# Tracing substitutions in a minibinder against Protein yippee-like

The target is Protein yippee-like: MHSVAVCFTAIFGSSFGGCRNQVSLHDDIIAKTFQGRYGRGFLFSHAMNIVVGPKEDRHLMTGLHTVADVYCGDCHEVLGWKYERAYEASQKYKEGKFILEKSKIVMENW

The starting design is a 78-residue minibinder: QPPLSKEARRMKAKLNRVIKEIEGYPELAGVVANLTKIARKEKHLNKLYDIVMAFIEGKISEDEAKDKLMELYEKIMQ

All structures and binding effects described here are computed predictions, not laboratory measurements.

## Mutant 1: P26→I

Isoleucine replaces P26 in the binder's helix 2. The starting design has no reliable placement on the target, so the proline's partners are unknown. Introduced into this binder, P26→I is a predicted setback for binding. The mutant cannot be placed either, leaving no contacts to explain the result. The starting sequence remains the working design.

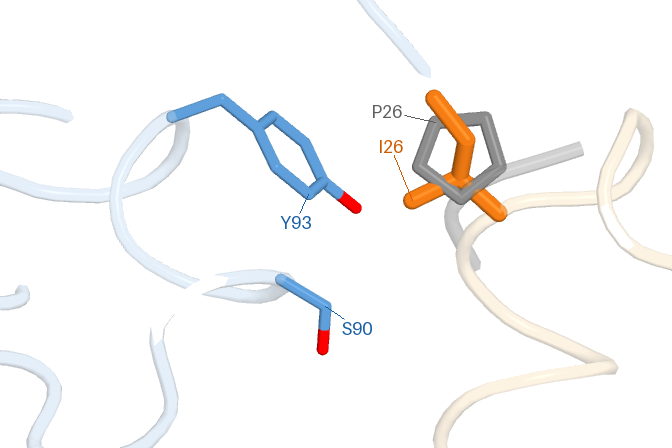
P26→I with target S90 and Y93, showing the old side chain in gray, the new one in orange and target residues in blue. Throughout, dashed lines are the polar contacts of just the one model drawn; the text counts only contacts that most of the models share.

## Mutant 2: D63→E and M70→Q

In the binder's helix 4, D63 becomes a longer acid and M70 a polar amide; neither has known contacts. This mutant's predicted binding underperforms the working design. Its position on the target is still uncertain, and both substitutions are dropped.

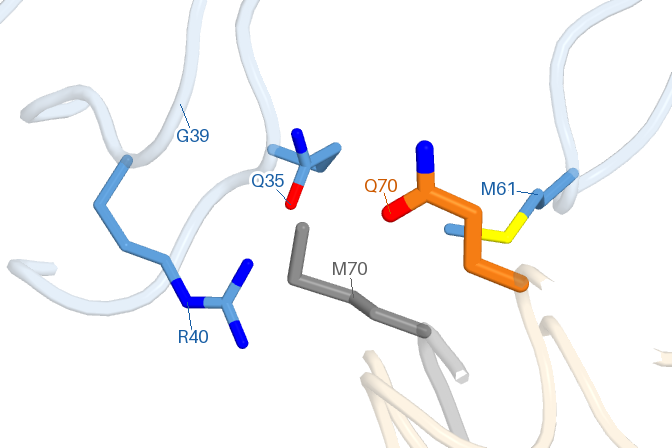
M70→Q with target Q35, G39, R40 and M61.

## Mutant 3: E27→Q and G30→S

Let's talk about E27→Q and G30→S, which remove a charge and add a small polar side chain at helix 2 positions with no established partners. Together they are predicted to hurt binding. No dependable complex emerges to show why, and neither is kept.

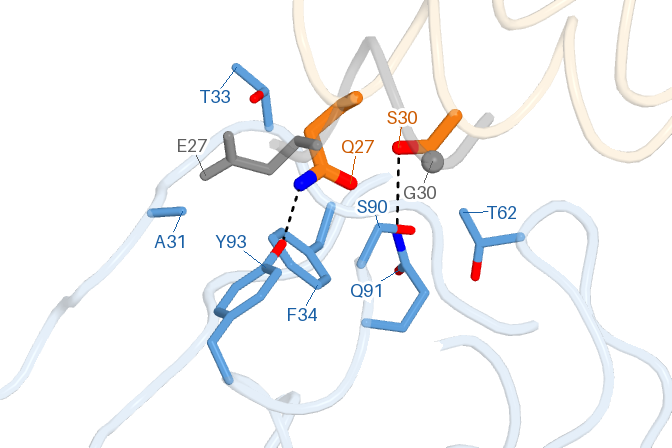
E27→Q and G30→S with target residues including T33, F34, T62 and Y93.

## Mutant 4: E27→W and K66→L

Two charged binder residues with unresolved contacts, E27 in helix 2 and K66 in helix 4, become hydrophobic. Assuming the binder acquires both, the complex is expected to be less stable. The added nonpolar surface does not settle the binder on a site, and the starting sequence stays.

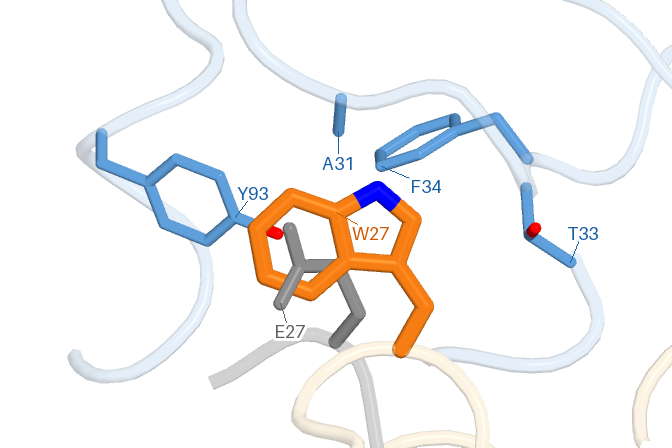
E27→W with target A31, T33, F34 and Y93.

## Mutant 5: P26→V and Y73→F

Binder P26 becomes valine, while Y73 in helix 4 loses its hydroxyl. Neither has an assignable partner. Model output for the pair: impaired binding to the target. With the docking still ambiguous, the cause is unclear, and both are set aside.

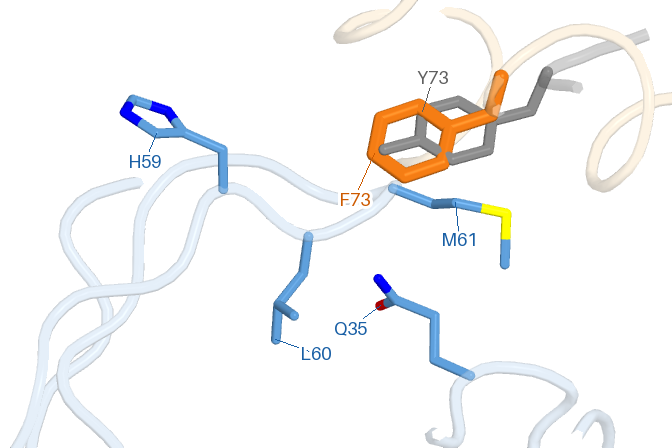
Y73→F with target Q35, H59, L60 and M61.

## Mutant 6: K66→F and M70→E

Helix 4 trades K66 for an aromatic ring and M70, a turn away, for an acid. What the old residues touch is unknown. If I had to sum up the prediction for this pair in a word, it'd be better, and by a wide margin.

The binder now adopts a well-defined position, with F66 against target T33 and R40, and E70 against target M61. A phenyl ring can lie along an arginine, and removing a lysine while adding an acid may ease the approach to positively charged R40. Neither substitution can be credited alone, and both enter the working design.

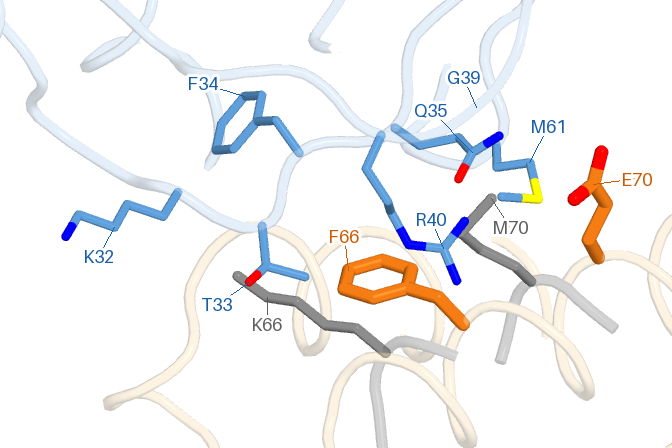
K66→F and M70→E with target residues including T33, Q35, R40 and M61.

## Mutant 7: D63→L

Leucine replaces binder D63, which forms a salt bridge and a backbone hydrogen bond with target R40. In this binder, D63→L is a modelled setback for binding.

Leucine rests against R40 but cannot pair with its charge, the likely cost. Packing also disappears between binder P26 and target Y93, and between binder F66 and target T33. D63 stays.

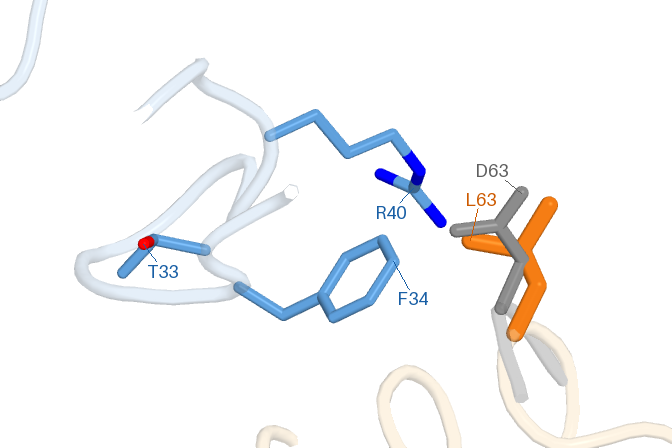
D63→L with target T33, F34 and R40.

## Mutant 8: G24→E

Glutamate replaces G24, a binder loop residue with no lasting target contact. The G24→E mutant's computed binding outperforms the working design.

E24 makes no consistent contact either. Elsewhere, binder Y73 gains a hydrogen bond to the backbone of target H59, while binder D63 loses its backbone hydrogen bond to target R40. The benefit may be indirect, through loop shape or overall charge, but the contacts do not settle this. G24→E is carried forward.

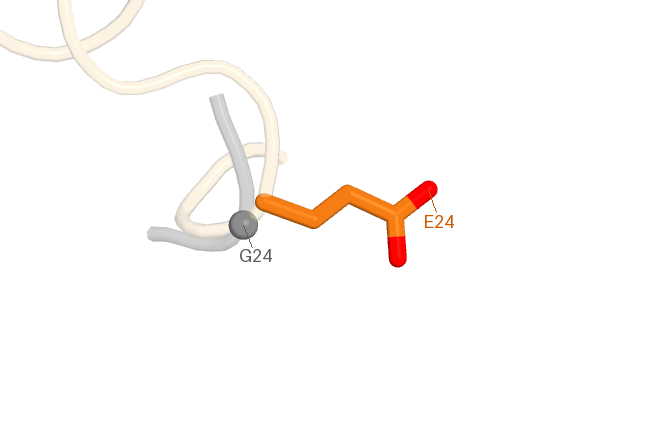
G24→E, with no target residue near enough to be drawn.

## Mutant 9: D63→N

Consider D63→N, which turns the binder's salt-bridge partner for target R40 into a neutral amide of similar size. It is predicted to hurt binding.

N63 only grazes target T33 and R40, and a new hydrogen bond from binder E62 to T33 apparently fails to compensate. Because the shape hardly changes, charge is probably what matters here. The aspartate is retained.

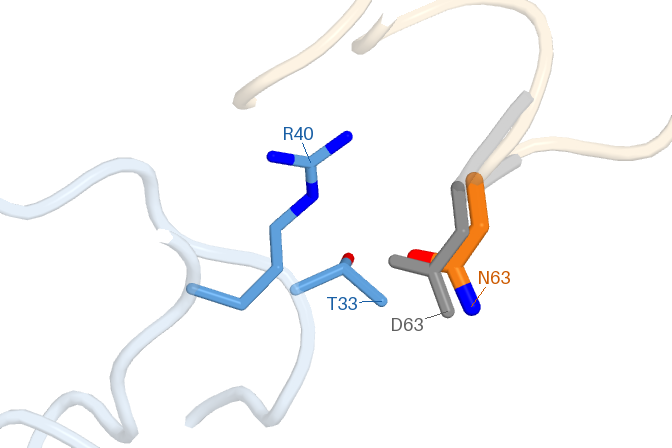
D63→N with target T33 and R40.

## Mutant 10: E27→K and L69→F

Lysine replaces binder E27, which lies against target F34, hydrogen-bonds to the Q35 backbone and forms a salt bridge with K94. Phenylalanine replaces L69 in helix 4, which just brushes target M61. Should the binder acquire both, the complex is expected to be far less stable.

The binder loses its defined placement. Lysine could repel target K94, though the bulkier ring may also contribute. Neither is kept.

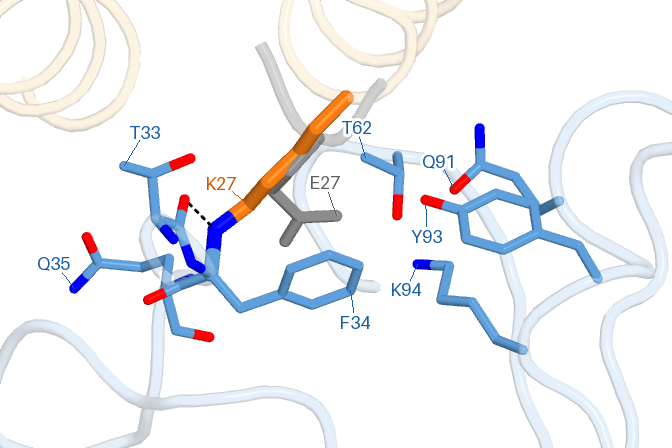
E27→K with target residues including F34, Q35 and K94.

## Mutant 11: E27→Q and D63→P

These substitutions remove the binder acids paired with target K94 and R40, respectively. The model's verdict on the pair: severely impaired binding.

Q27 still meets target F34 but loses the salt bridge and the hydrogen bond to target Q35, while P63 scarcely reaches R40. The lost charge pairs are a plausible cause, and proline may also disturb helix 4. The working design is unchanged.

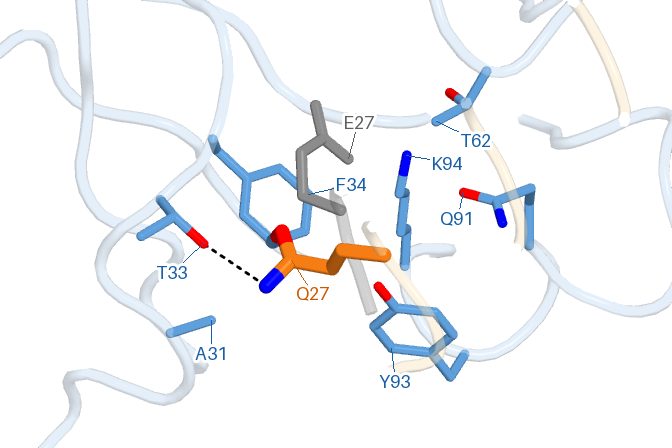
E27→Q with target residues including F34, Y93 and K94.

## Mutant 12: L69→V

Binder L69, in only glancing contact with target M61, shortens to valine. In a word, the prediction for L69→V is worse.

V69 has no persistent target contact. Binder F66 gains packing against M61, but binder Y73 loses its hydrogen bond to target H59. Valine branches near the backbone and suits helices less well than leucine, so it may shift how helix 4 presents its neighbours. L69 stays.

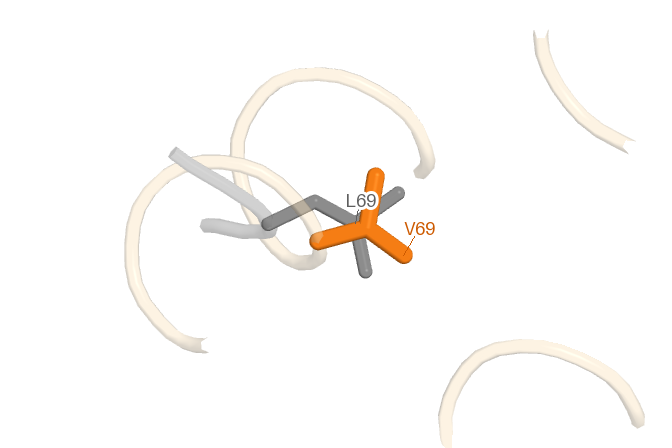
L69→V, with no target residue within drawing range.

## Mutant 13: L69→K

The same leucine, at the fringe of target M61, now becomes lysine. Introduced into the working design, L69→K is a large predicted setback for binding.

The complex is no longer reliably defined. So light a contact hardly explains so large an effect; the leucine may support the binder's own helix packing, where a charge would fit poorly. The substitution is discarded.

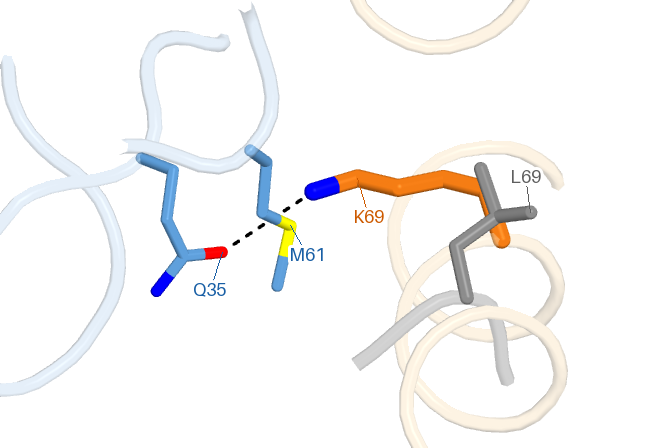
L69→K with target Q35 and M61.

## Mutant 14: E27→V and E70→R

Valine replaces binder E27, the partner of target F34, Q35 and K94, and arginine replaces binder E70, which leans on target M61. This mutant's modelled binding falls far short of the working design.

No trustworthy placement remains. Valine cannot make glutamate's polar bonds, and arginine reverses a charge on helix 4, so either could be responsible. Both glutamates stay.

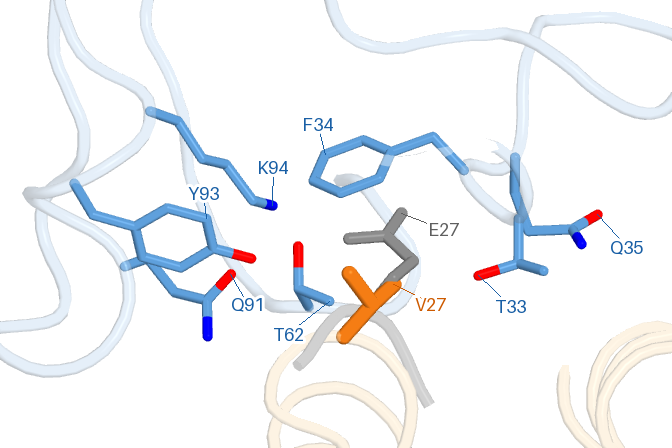
E27→V with target residues including F34, Q35 and K94.

## Mutant 15: P26→I

Let's return to P26→I, now in a working design where the proline lightly touches target Y93. It is predicted to help binding.

I26 nestles against target A31, F34 and Y93, probably covering this nonpolar patch more fully than proline can. The same substitution is unfavorable in the starting design, which suggests that it pays off only once other residues hold the binder at this site. P26→I joins the working design.

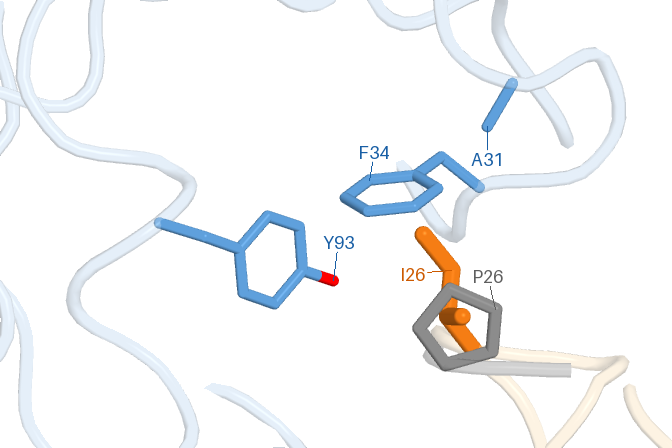
P26→I with target A31, F34 and Y93.

## Mutant 16: E27→T and F66→Y

Binder E27, engaged with target F34, Q35 and K94, becomes threonine. Binder F66, lying against target T33, Q35 and R40, gains a hydroxyl. If the binder takes on both, the modelled complex will be much less stable.

Its arrangement becomes uncertain. Threonine lacks glutamate's reach and charge, and the tyrosine hydroxyl might crowd the interface, but these effects cannot be separated. Both are dropped.

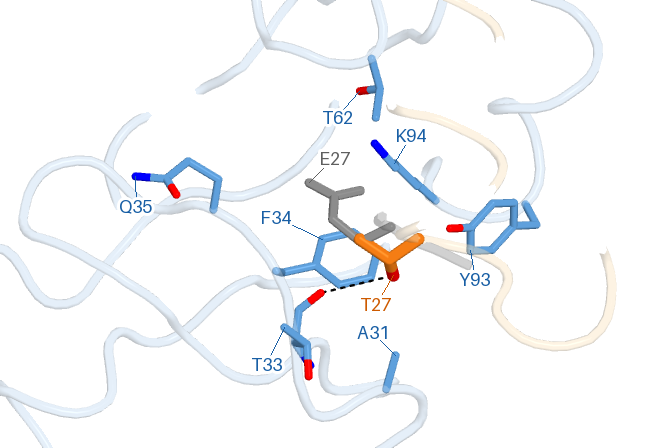
E27→T with target residues including F34, Q35 and K94.

## Mutant 17: Y73→E

Glutamate replaces binder Y73, which hydrogen-bonds to the backbone of target H59 and sits against target M61. Model output for Y73→E: greatly impaired binding.

The binder no longer docks convincingly. A charged glutamate offers neither a ring for the methionine nor a hydrogen-bond donor for the backbone, which likely accounts for the loss. Y73 is retained.

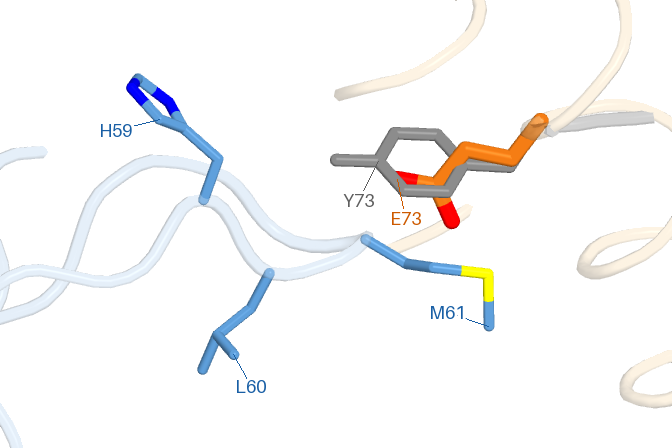
Y73→E, with the mutant laid onto the earlier design's pose, beside target H59, L60 and M61.

## Mutant 18: E27→A

Binder E27, which contacts target F34, Q35 and K94, is trimmed to alanine with no accompanying change. Summed up briefly, predicted binding is far worse.

A27 still touches F34, but the Q35 backbone hydrogen bond and the K94 salt bridge vanish. This mutant isolates position 27 and suggests that its value lies in the carboxylate, consistent with the double mutants that remove it. E27 stays.

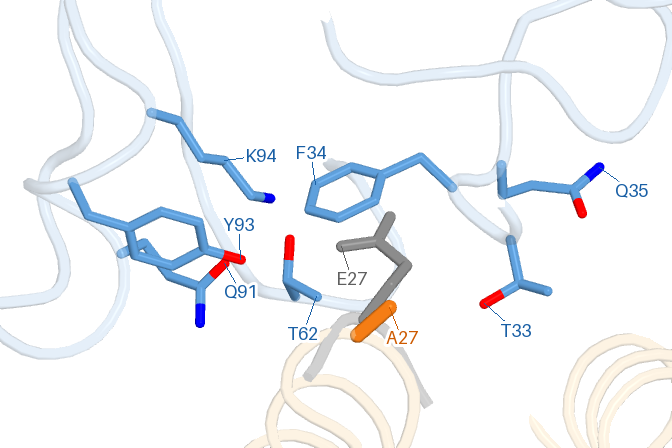
E27→A with target residues including F34, Q35 and K94.

## Mutant 19: D63→W

Tryptophan replaces binder D63, which pairs with target R40. Placed in this binder, D63→W is a computed setback for binding.

W63 spreads over target T33, F34 and R40, but the salt bridge is gone, and R40 also loses its packing with binder F66 and its salt bridge with binder D67. As with leucine, nonpolar contact seems a poor exchange for charge pairing. D63 is kept.

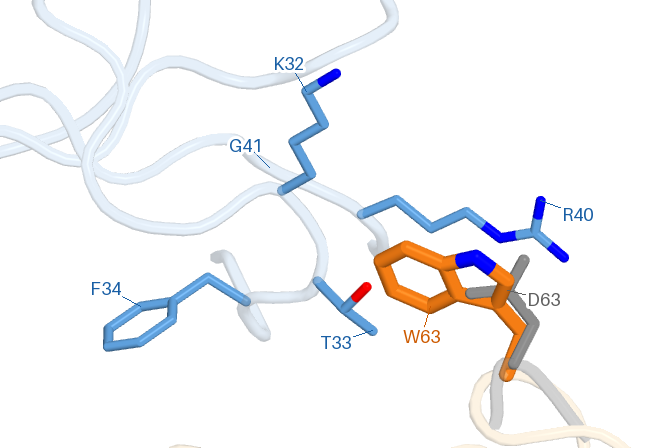
D63→W with target K32, T33, F34, R40 and G41.

## The final design: G24→E, P26→I, K66→F and M70→E

The best design carries these four substitutions. Its interface is confidently modelled, and it is predicted to bind far better than the start.

Its sequence is: QPPLSKEARRMKAKLNRVIKEIEEYIELAGVVANLTKIARKEKHLNKLYDIVMAFIEGKISEDEAFDKLEELYEKIMQ

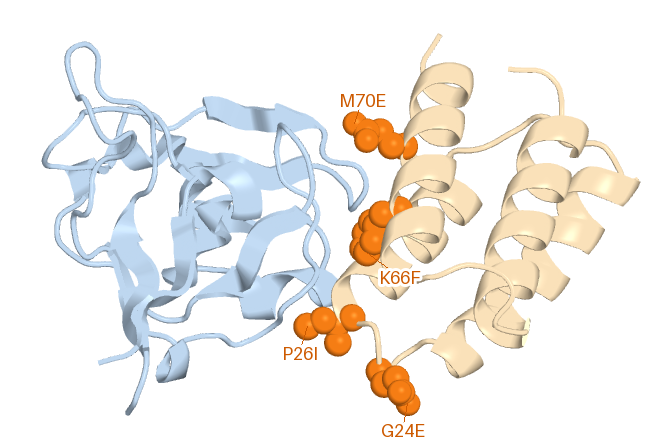
The whole final complex, with the target pale blue, the binder pale orange and side chains that differ from the start as orange spheres.

## What this target wants from a binder

The predictions favor acids facing the target's K94 and R40, with nonpolar packing alongside. On binder helix 2, that means glutamate at 27, reaching target K94 and the Q35 backbone, and, once the binder is seated, isoleucine at 26 against target A31, F34 and Y93. Binder V31 and N34 also meet target M61, and binder K37 pairs with target E88, though these positions are untested.

On helix 4, the predictions favor aspartate at 63, which shares target R40 with binder D67, and tyrosine at 73 for target H59 and M61. Phenylalanine at 66 and glutamate at 70 are supported as a pair. Leucine at 69 and glutamate at loop position 24 are preferred despite little or no target contact.

The predictions argue against removing the acids at binder positions 27 and 63, even for extra packing, against shortening or charging L69, and against exchanging the ring at 73 for an acid.